Biochemist: The target is glutathione synthetase from Enterobacterales.

Target sequence: MIKLGIVMDPIATINIKKDTSFAMLLEAQRRGYELHYMEMNDLYLINGEARARTRTLSVEQNYDKWYDFTGEQDLPLADLDVILMRKDPPFDTEFIYATYILERAGRERHAYRQQAAESARL

Starting minibinder: MKEYNITAYLTPKNLKSEEDVEKYKDVLQSLLKGLSKVLSEYEVIEKKENSLLLYIPSKDSEEGFRIRVFYSIEED

Here is the predicted structure of the unmutated complex.
Amino acid sequence: MIKLGIVMDPIATINIKKDTSFAMLLEAQRRGYELHYMEMNDLYLINGEARARTRTLSVEQNYDKWYDFTGEQDLPLADLDVILMRKDPPFDTEFIYATYILERAGRERHAYRQQAAESARL
Amino acid sequence: MKEYNITAYLTPKNLKSEEDVEKYKDVLQSLLKGLSKVLSEYEVIEKKENSLLLYIPSKDSEEGFRIRVFYSIEED
Repeated sequence: MIKLGIVMDPIATINIKKDTSFAMLLEAQRRGYELHYMEMNDLYLINGEARARTRTLSVEQNYDKWYDFTGEQDLPLADLDVILMRKDPPFDTEFIYATYILERAGRERHAYRQQAAESARL
Repeated sequence: MKEYNITAYLTPKNLKSEEDVEKYKDVLQSLLKGLSKVLSEYEVIEKKENSLLLYIPSKDSEEGFRIRVFYSIEED
């Protein structure tokens, strides 16, 4: 089973008629993926380990109630399979910090950290 | 004109080869089916040692999807 993480703006505030992140969540749920919802301030580092508070998420095309949190946990980001960062340019300091944490979720030894510095210029 | 920019991080515990990365590229493309019913196959428009940039044209519009993927292949 694929564990999909998503870092996004608060889901309570989106317009589900137009939101591309929501459309991706519906498709991921249809495919049986486990959805792990995060906001940018849920990401953190402890002793060099990238972790997050995640809330497991269920979604529905219902304009009155489109989401429900089905659990809450704190876990290493490495336990997730794919993490989507859903923020468009321009990149701000919060975005750069979040990408630094996300990069630590993998095991880096080389050019990955160089790319993180270059990505800050995007 | 709109382009949708998506940044993805692949963190699978047993990401051991480029073949494993190919599996997750297909997962990422599949998630876009809620946004466009007619998608081309993805194009790799940039590839570096630990990242790549995918472009997925929509056949029913001039819009496309850019997915920047970051990953590390685990050594045994």

Structural biologist: All the structures and binding effects we discuss are computed, not measured.

Biochemist: What happens with P12T, F70L and S72K in the binder?

Structural biologist: The modelled interface deteriorates sharply. In the parent sequence, loop residue Pro12 rests against target Asp81, Ser72 hydrogen-bonds to the backbone of target Arg107, and Phe70 has no consistent partner. The mutant cannot be placed reliably, and the three effects cannot be separated.

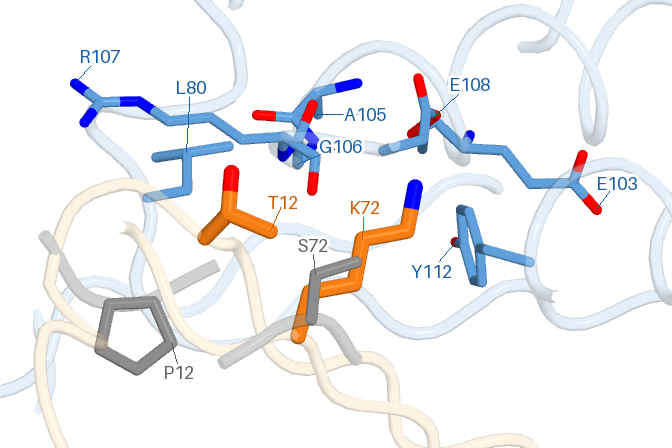
P12T and S72K overlaid on the parent pose near Leu80 and Arg107, with old side chains gray, new ones orange and target residues blue. Each close-up shows one of several predicted models, with close polar atoms joined by dashes; the text counts only contacts that most of the models share.

Biochemist: And Y24F, V27T and L31Y, in the first helix?

Structural biologist: That design is predicted to bind far worse, with no dependable pose. Originally, Tyr24 lies against target Asp81 and Val82, Val27 against Ile2 and Tyr33, and Leu31 among Leu4, Met24, Ala28 and Tyr33. Added polarity and bulk may suit this largely hydrophobic surface poorly.

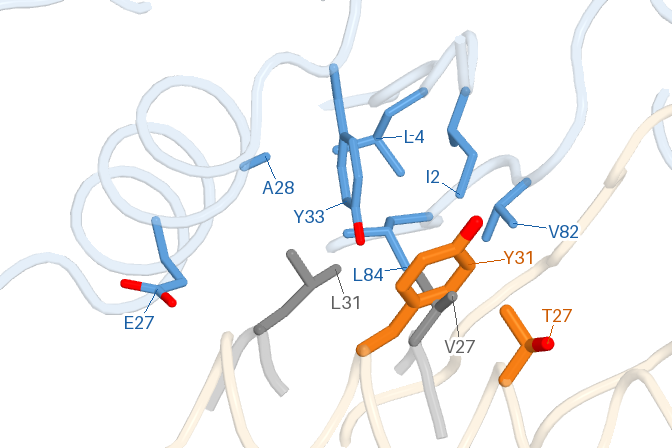
L31Y and V27T overlaid on the parent pose, near target Ile2, Leu4, Ala28 and Tyr33.

Biochemist: What about E74F, in a loop?

Structural biologist: It is computed to be strongly unfavorable, leaving the binder's placement uncertain. Glu74 has no regular contact to lose here, so the contacts offer no explanation.

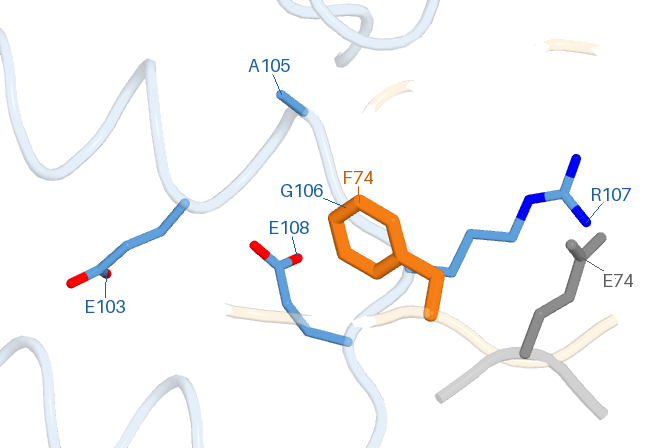
E74F overlaid on the parent pose, near target Glu103, Arg107 and Glu108.

Biochemist: How does F70W fare, on the fourth strand?

Structural biologist: It is predicted to bind worse. Phe70 makes no lasting target contact, and the larger tryptophan yields no trustworthy pose, so the cause is unclear.

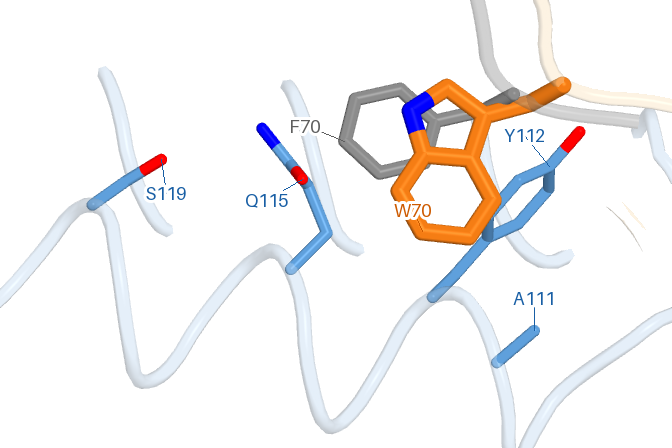
F70W with target Ala111, Tyr112, Gln115 and Ser119.

Biochemist: Suppose we combine the loop mutations T11P and N50H.

Structural biologist: The modelled interface deteriorates badly, and no clear pose emerges. Thr11 hydrogen-bonds to the backbone of target Leu80 and Asp81 and touches Ala105, while Asn50 has no steady partner. Proline lacks both a hydroxyl and a backbone NH, but this pair cannot show which mutation is responsible.

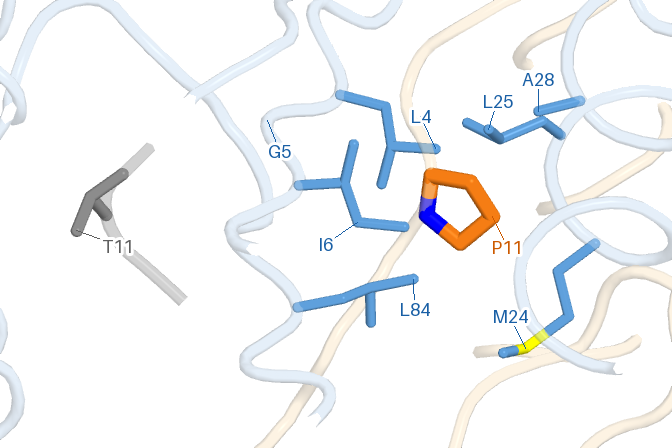
T11P overlaid on the parent pose, with target Leu4, Ile6, Met24 and Leu84.

Biochemist: What does Y24F do alone?

Structural biologist: It is computed to be highly unfavorable, with no reliable pose. Tyr24 sits against target Asp81 and Val82, and phenylalanine removes only its hydroxyl, which suggests that this polar group matters. This mutation could also suffice to explain the earlier helix design.

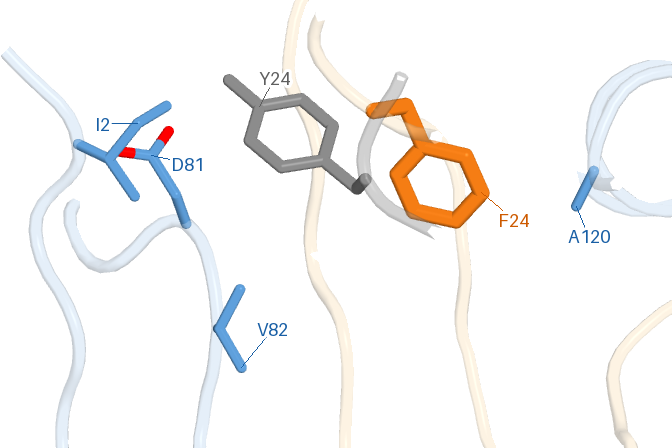
Y24F with target Ile2, Asp81 and Val82.

Biochemist: And Y4E together with T11P?

Structural biologist: Predicted binding is much worse, and the placement is again uncertain. Y4E replaces a first-strand ring lying against target Thr20 with a charge, while T11P alters the loop beside target Leu80 and Asp81. Either or both could contribute.

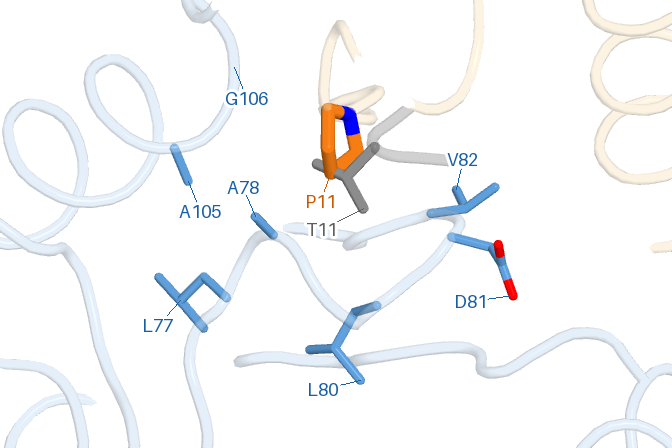
T11P with target Leu77, Leu80, Asp81 and Ala105.

Biochemist: What comes of N5L, K13R and L35V?

Structural biologist: The modelled interface improves, making this the parent sequence. On the first strand, Asn5 only grazed target Arg86, whereas Leu5 hydrogen-bonds to it through the backbone. Loop residue Arg13 keeps lysine's salt bridge to target Asp79 and packs against Ala78. In the helix, Val35 retains target Thr20 but gives up Ala23, and binder Tyr4 loses Thr20. The gain belongs to the three mutations jointly.

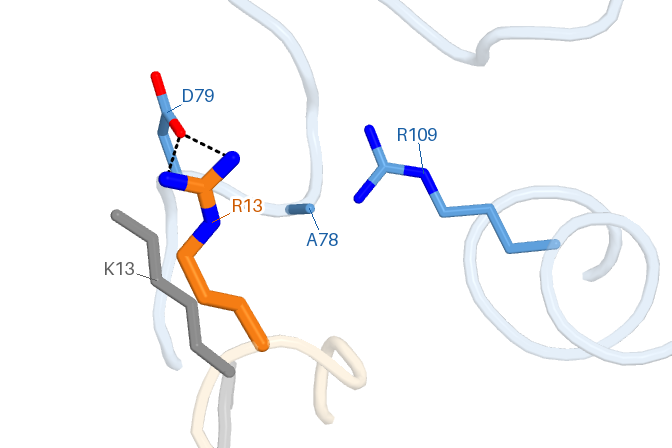
K13R with target Ala78, Asp79 and Arg109.

Biochemist: What if we add K25F and S72N?

Structural biologist: This design is predicted to bind better, and both are carried forward. Ser72 had come to merely brush target Gly106, but Asn72 hydrogen-bonds to the backbone of Glu103 and Ala105 and leans on Arg107. Binder Ser30 also gains a hydrogen bond to target Arg31, and Leu31 reaches target Leu84. Helix position 25 has no stable contact before or after, so the longer-reaching amide is the likelier contributor, though it is not isolated.

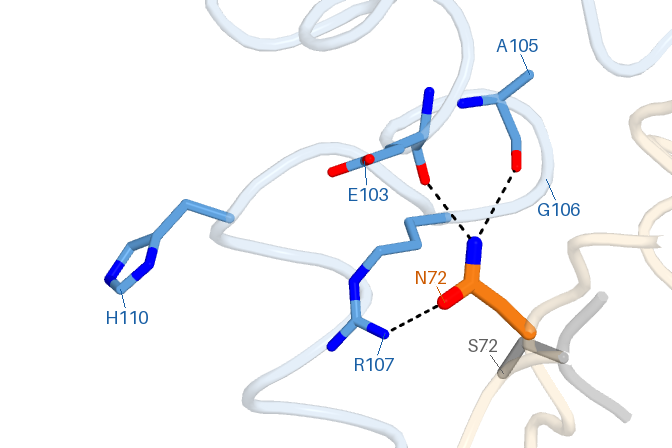
S72N with target Glu103, Ala105, Gly106 and Arg107.

Biochemist: How about R13Y, S30R and N72P?

Structural biologist: The modelled interface deteriorates greatly, and the binder adopts a different pose. In the current parent sequence, Arg13 forms salt bridges with target Glu49 and Glu108. Tyr13 holds no contact, Arg30 loses serine's bond to target Arg31, and Pro72 exchanges asparagine's hydrogen bonds for packing on target His110. Three polar attachments disappear together.

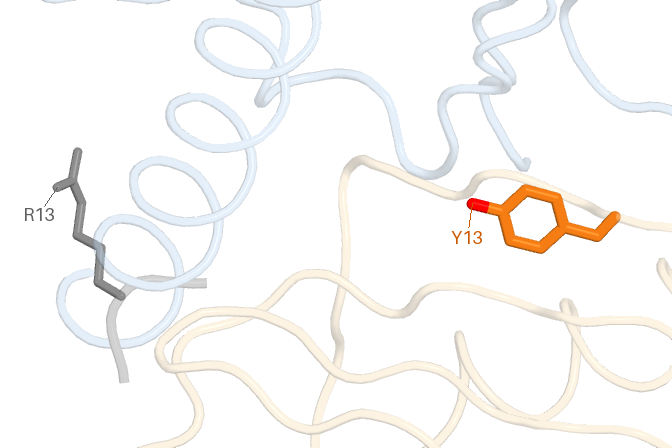
R13Y, with the old binder overlaid on the new pose and no target residue near enough to draw.

Biochemist: What is the effect of L10F, on the first strand?

Structural biologist: It is computed to be unfavorable. Both side chains pack against target Val82, and binder Arg13 even gains a contact with target Gly106. The ring may fit less comfortably, but the contacts do not account for the decline.

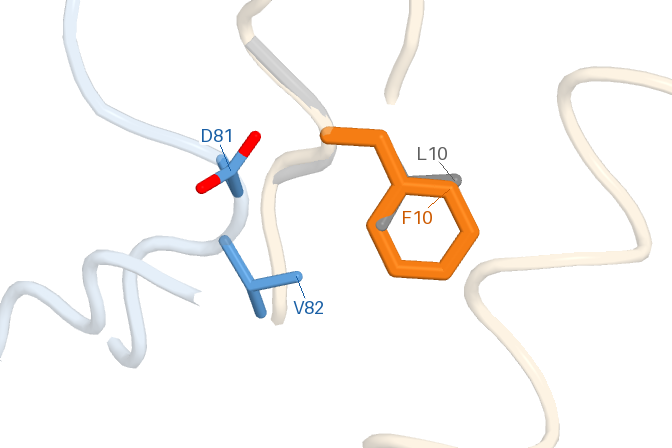
L10F with target Asp81 and Val82.

Biochemist: And R13F by itself?

Structural biologist: It is predicted to bind far worse. Phenylalanine lies against target Arg109 but cannot replace the salt bridges to Glu49 and Glu108. Binder Ile6 gains target Arg86, yet Thr11 loses its bond to target Leu77, and Tyr24 loses its packing and a hydrogen bond it now has with target Asp81. The positive charge seems to steady this whole region.

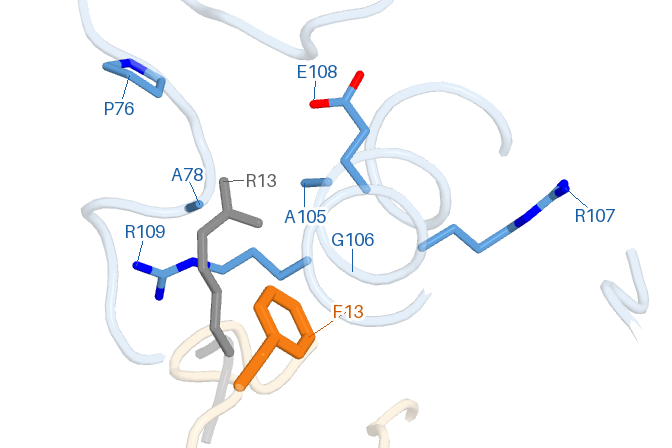
R13F with target Ala78, Glu108 and Arg109.

Biochemist: What about L5F, R13Y and L31W together?

Structural biologist: The modelled interface deteriorates severely, leaving no credible pose. Leu5 only skims target Arg86 in this parent sequence, but Arg13 supplies salt bridges and Leu31 nestles among target Leu4, Met24, Ala28, Tyr33 and Leu84. Lost charge and crowding by tryptophan are both plausible causes.

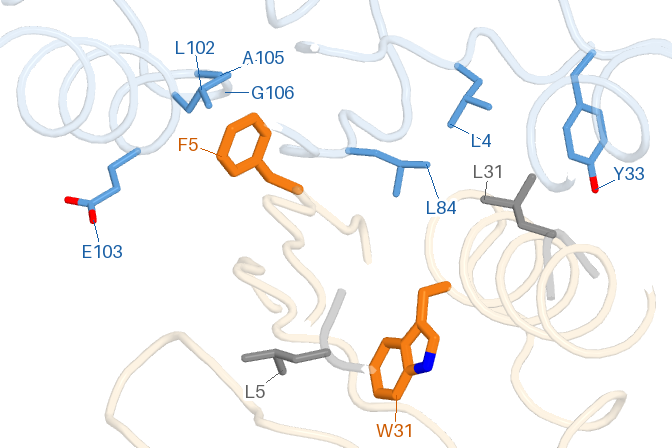
L31W and L5F overlaid on the parent pose, with target Leu4, Tyr33, Leu84 and Leu102.

Biochemist: How does L32N do, in the helix?

Structural biologist: It is predicted to bind worse. Either residue makes only glancing contact with target Met24, so the interface shows no obvious reason. Asparagine may simply support the helix less well.

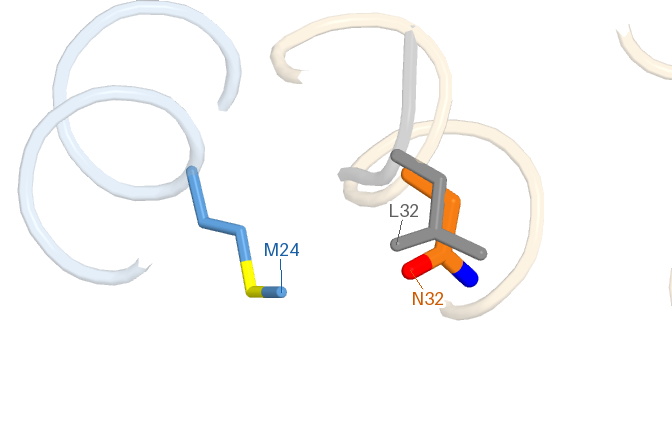
L32N with target Met24.

Biochemist: And the pair Y9F and T11G?

Structural biologist: That is computed to be unfavorable. Phe9 preserves tyrosine's backbone pairing with target Ile83 and its packing on Leu102 and Glu103. Gly11 keeps the backbone bond to target Asp81 but loses threonine's bonds to Leu77 and Leu80 and its packing on Ile83 and Ala105. Binder Ser30, Leu31 and Asn72 each shed a contact, while Ile6 gains one. I suspect the missing side chain at 11, without being able to exclude Y9F.

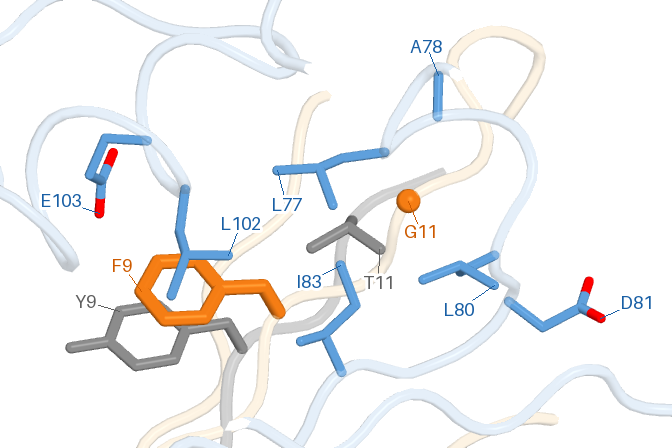
Y9F and T11G with target Leu77, Leu80, Ile83 and Leu102.

Biochemist: What does T11P do alone in this parent sequence?

Structural biologist: The modelled interface improves, and the mutation is kept. Threonine's hydrogen bonds give way to proline packing against target Leu77, Leu80, Asp81 and Ile83. The ring probably suits this mostly nonpolar patch and stiffens the loop. The earlier designs containing it had other mutations and a different parent sequence, so they did not reveal its individual effect.

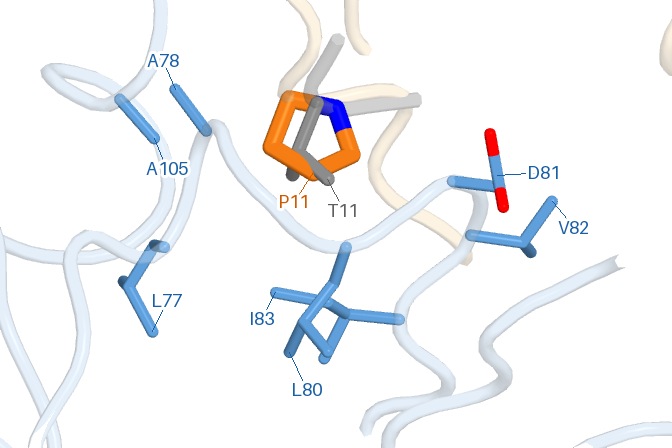
T11P with target Leu77, Leu80, Asp81 and Ile83.

Biochemist: What happens with L5F and Y24A?

Structural biologist: Predicted binding is far worse. Phe5 makes a backbone hydrogen bond to target Arg86, which Leu5 hardly reached. Ala24, however, loses tyrosine's bond and packing with target Asp81 and scarcely meets Val82. Binder Pro11 and Pro12 also lose Asp81, suggesting that the tyrosine helps seat the loop, although L5F may contribute.

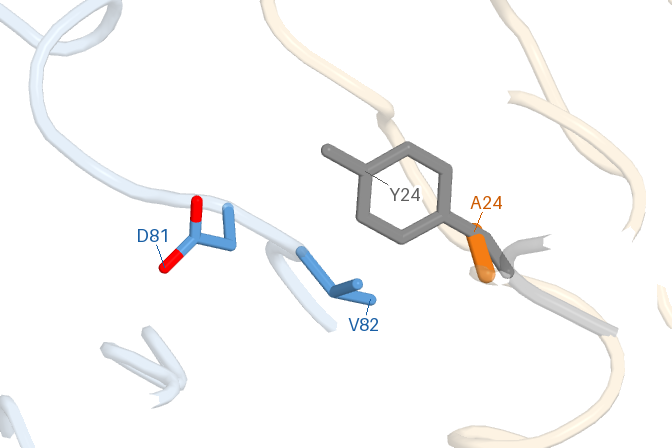
Y24A with target Asp81 and Val82.

Biochemist: And S30Y, in the helix?

Structural biologist: The modelled interface deteriorates. Tyrosine still packs against target Arg31, but serine's hydrogen bond to it is gone. A short side chain apparently places its hydroxyl better here.

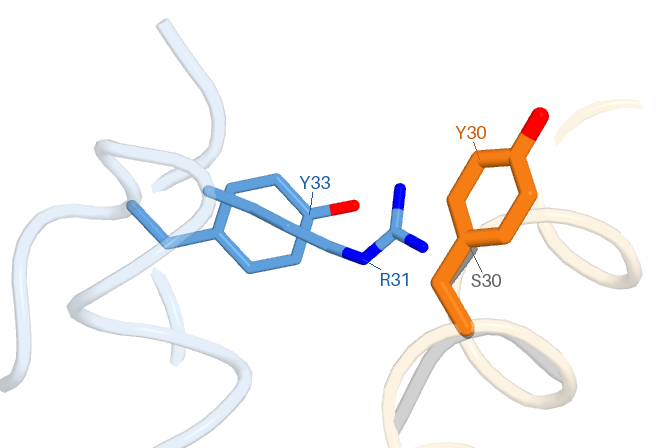
S30Y with target Arg31 and Tyr33.

Biochemist: What about P11T, R13K and Y24F?

Structural biologist: Together they are computed to be very unfavorable, and the pose shifts. All three positions lose their regular contacts, including the salt bridges and the bond to target Asp81. Binder Pro12, Val27 and Leu31 lose packing too. Threonine and lysine both made contacts in the starting design, while Y24F was damaging alone, so the missing hydroxyl is a reasonable suspect.

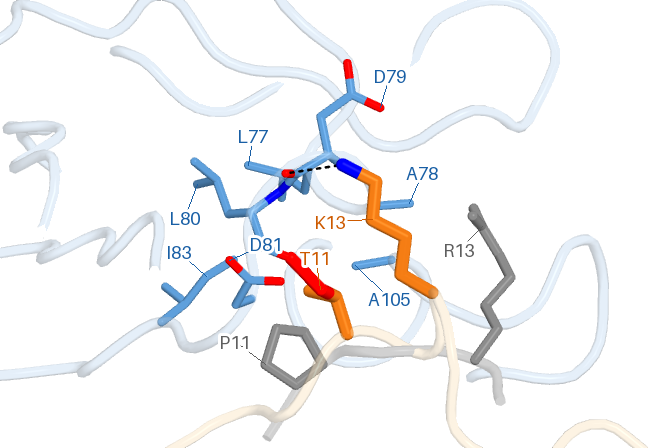
P11T and R13K with target Leu77, Ala78, Leu80 and Asp81.

Biochemist: Which design comes out best overall?

Structural biologist: The one carrying N5L, T11P, K13R, K25F, L35V and S72N. It is predicted to bind far better than the start, with a confidently modelled interface.

Final sequence: MKEYLITAYLPPRNLKSEEDVEKYFDVLQSLLKGVSKVLSEYEVIEKKENSLLLYIPSKDSEEGFRIRVFYNIEED

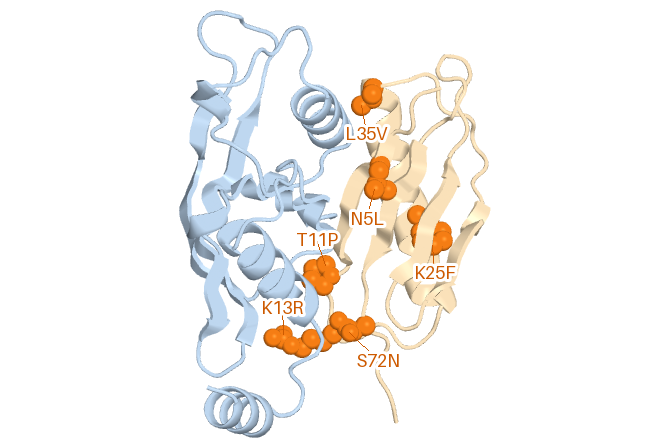
The whole final complex, with the target pale blue, the binder pale orange and side chains that differ from the start as orange spheres.

Biochemist: So what does this target want from a binder?

Structural biologist: The predictions favor a strand whose backbone pairs with target Met85 and Ile83, here through Thr7 and Tyr9, with leucine at 10 against target Val82. In the following loop, they favor proline at 11 against target Leu77, Leu80 and Ile83, and arginine at 13 reaching Glu49 and Glu108.

On the helix, they favor tyrosine at 24, bonded to target Asp81, and a small hydroxyl at 30 for target Arg31. Aliphatic Val27 and Leu31 cover the hydrophobic surface around target Ile2, Leu4, Met24 and Tyr33. Near the binder's C-terminus, Asn72 bonds to the backbone of target Glu103, and Glu74 forms a salt bridge with Arg109 in the final model.

The predictions argue against removing the hydroxyl at 24, putting aromatic rings at 10, 13, 30 or 74, and using asparagine at 32 or tryptophan at 70. Larger rings at 31 also look risky, though they appear only alongside other mutations.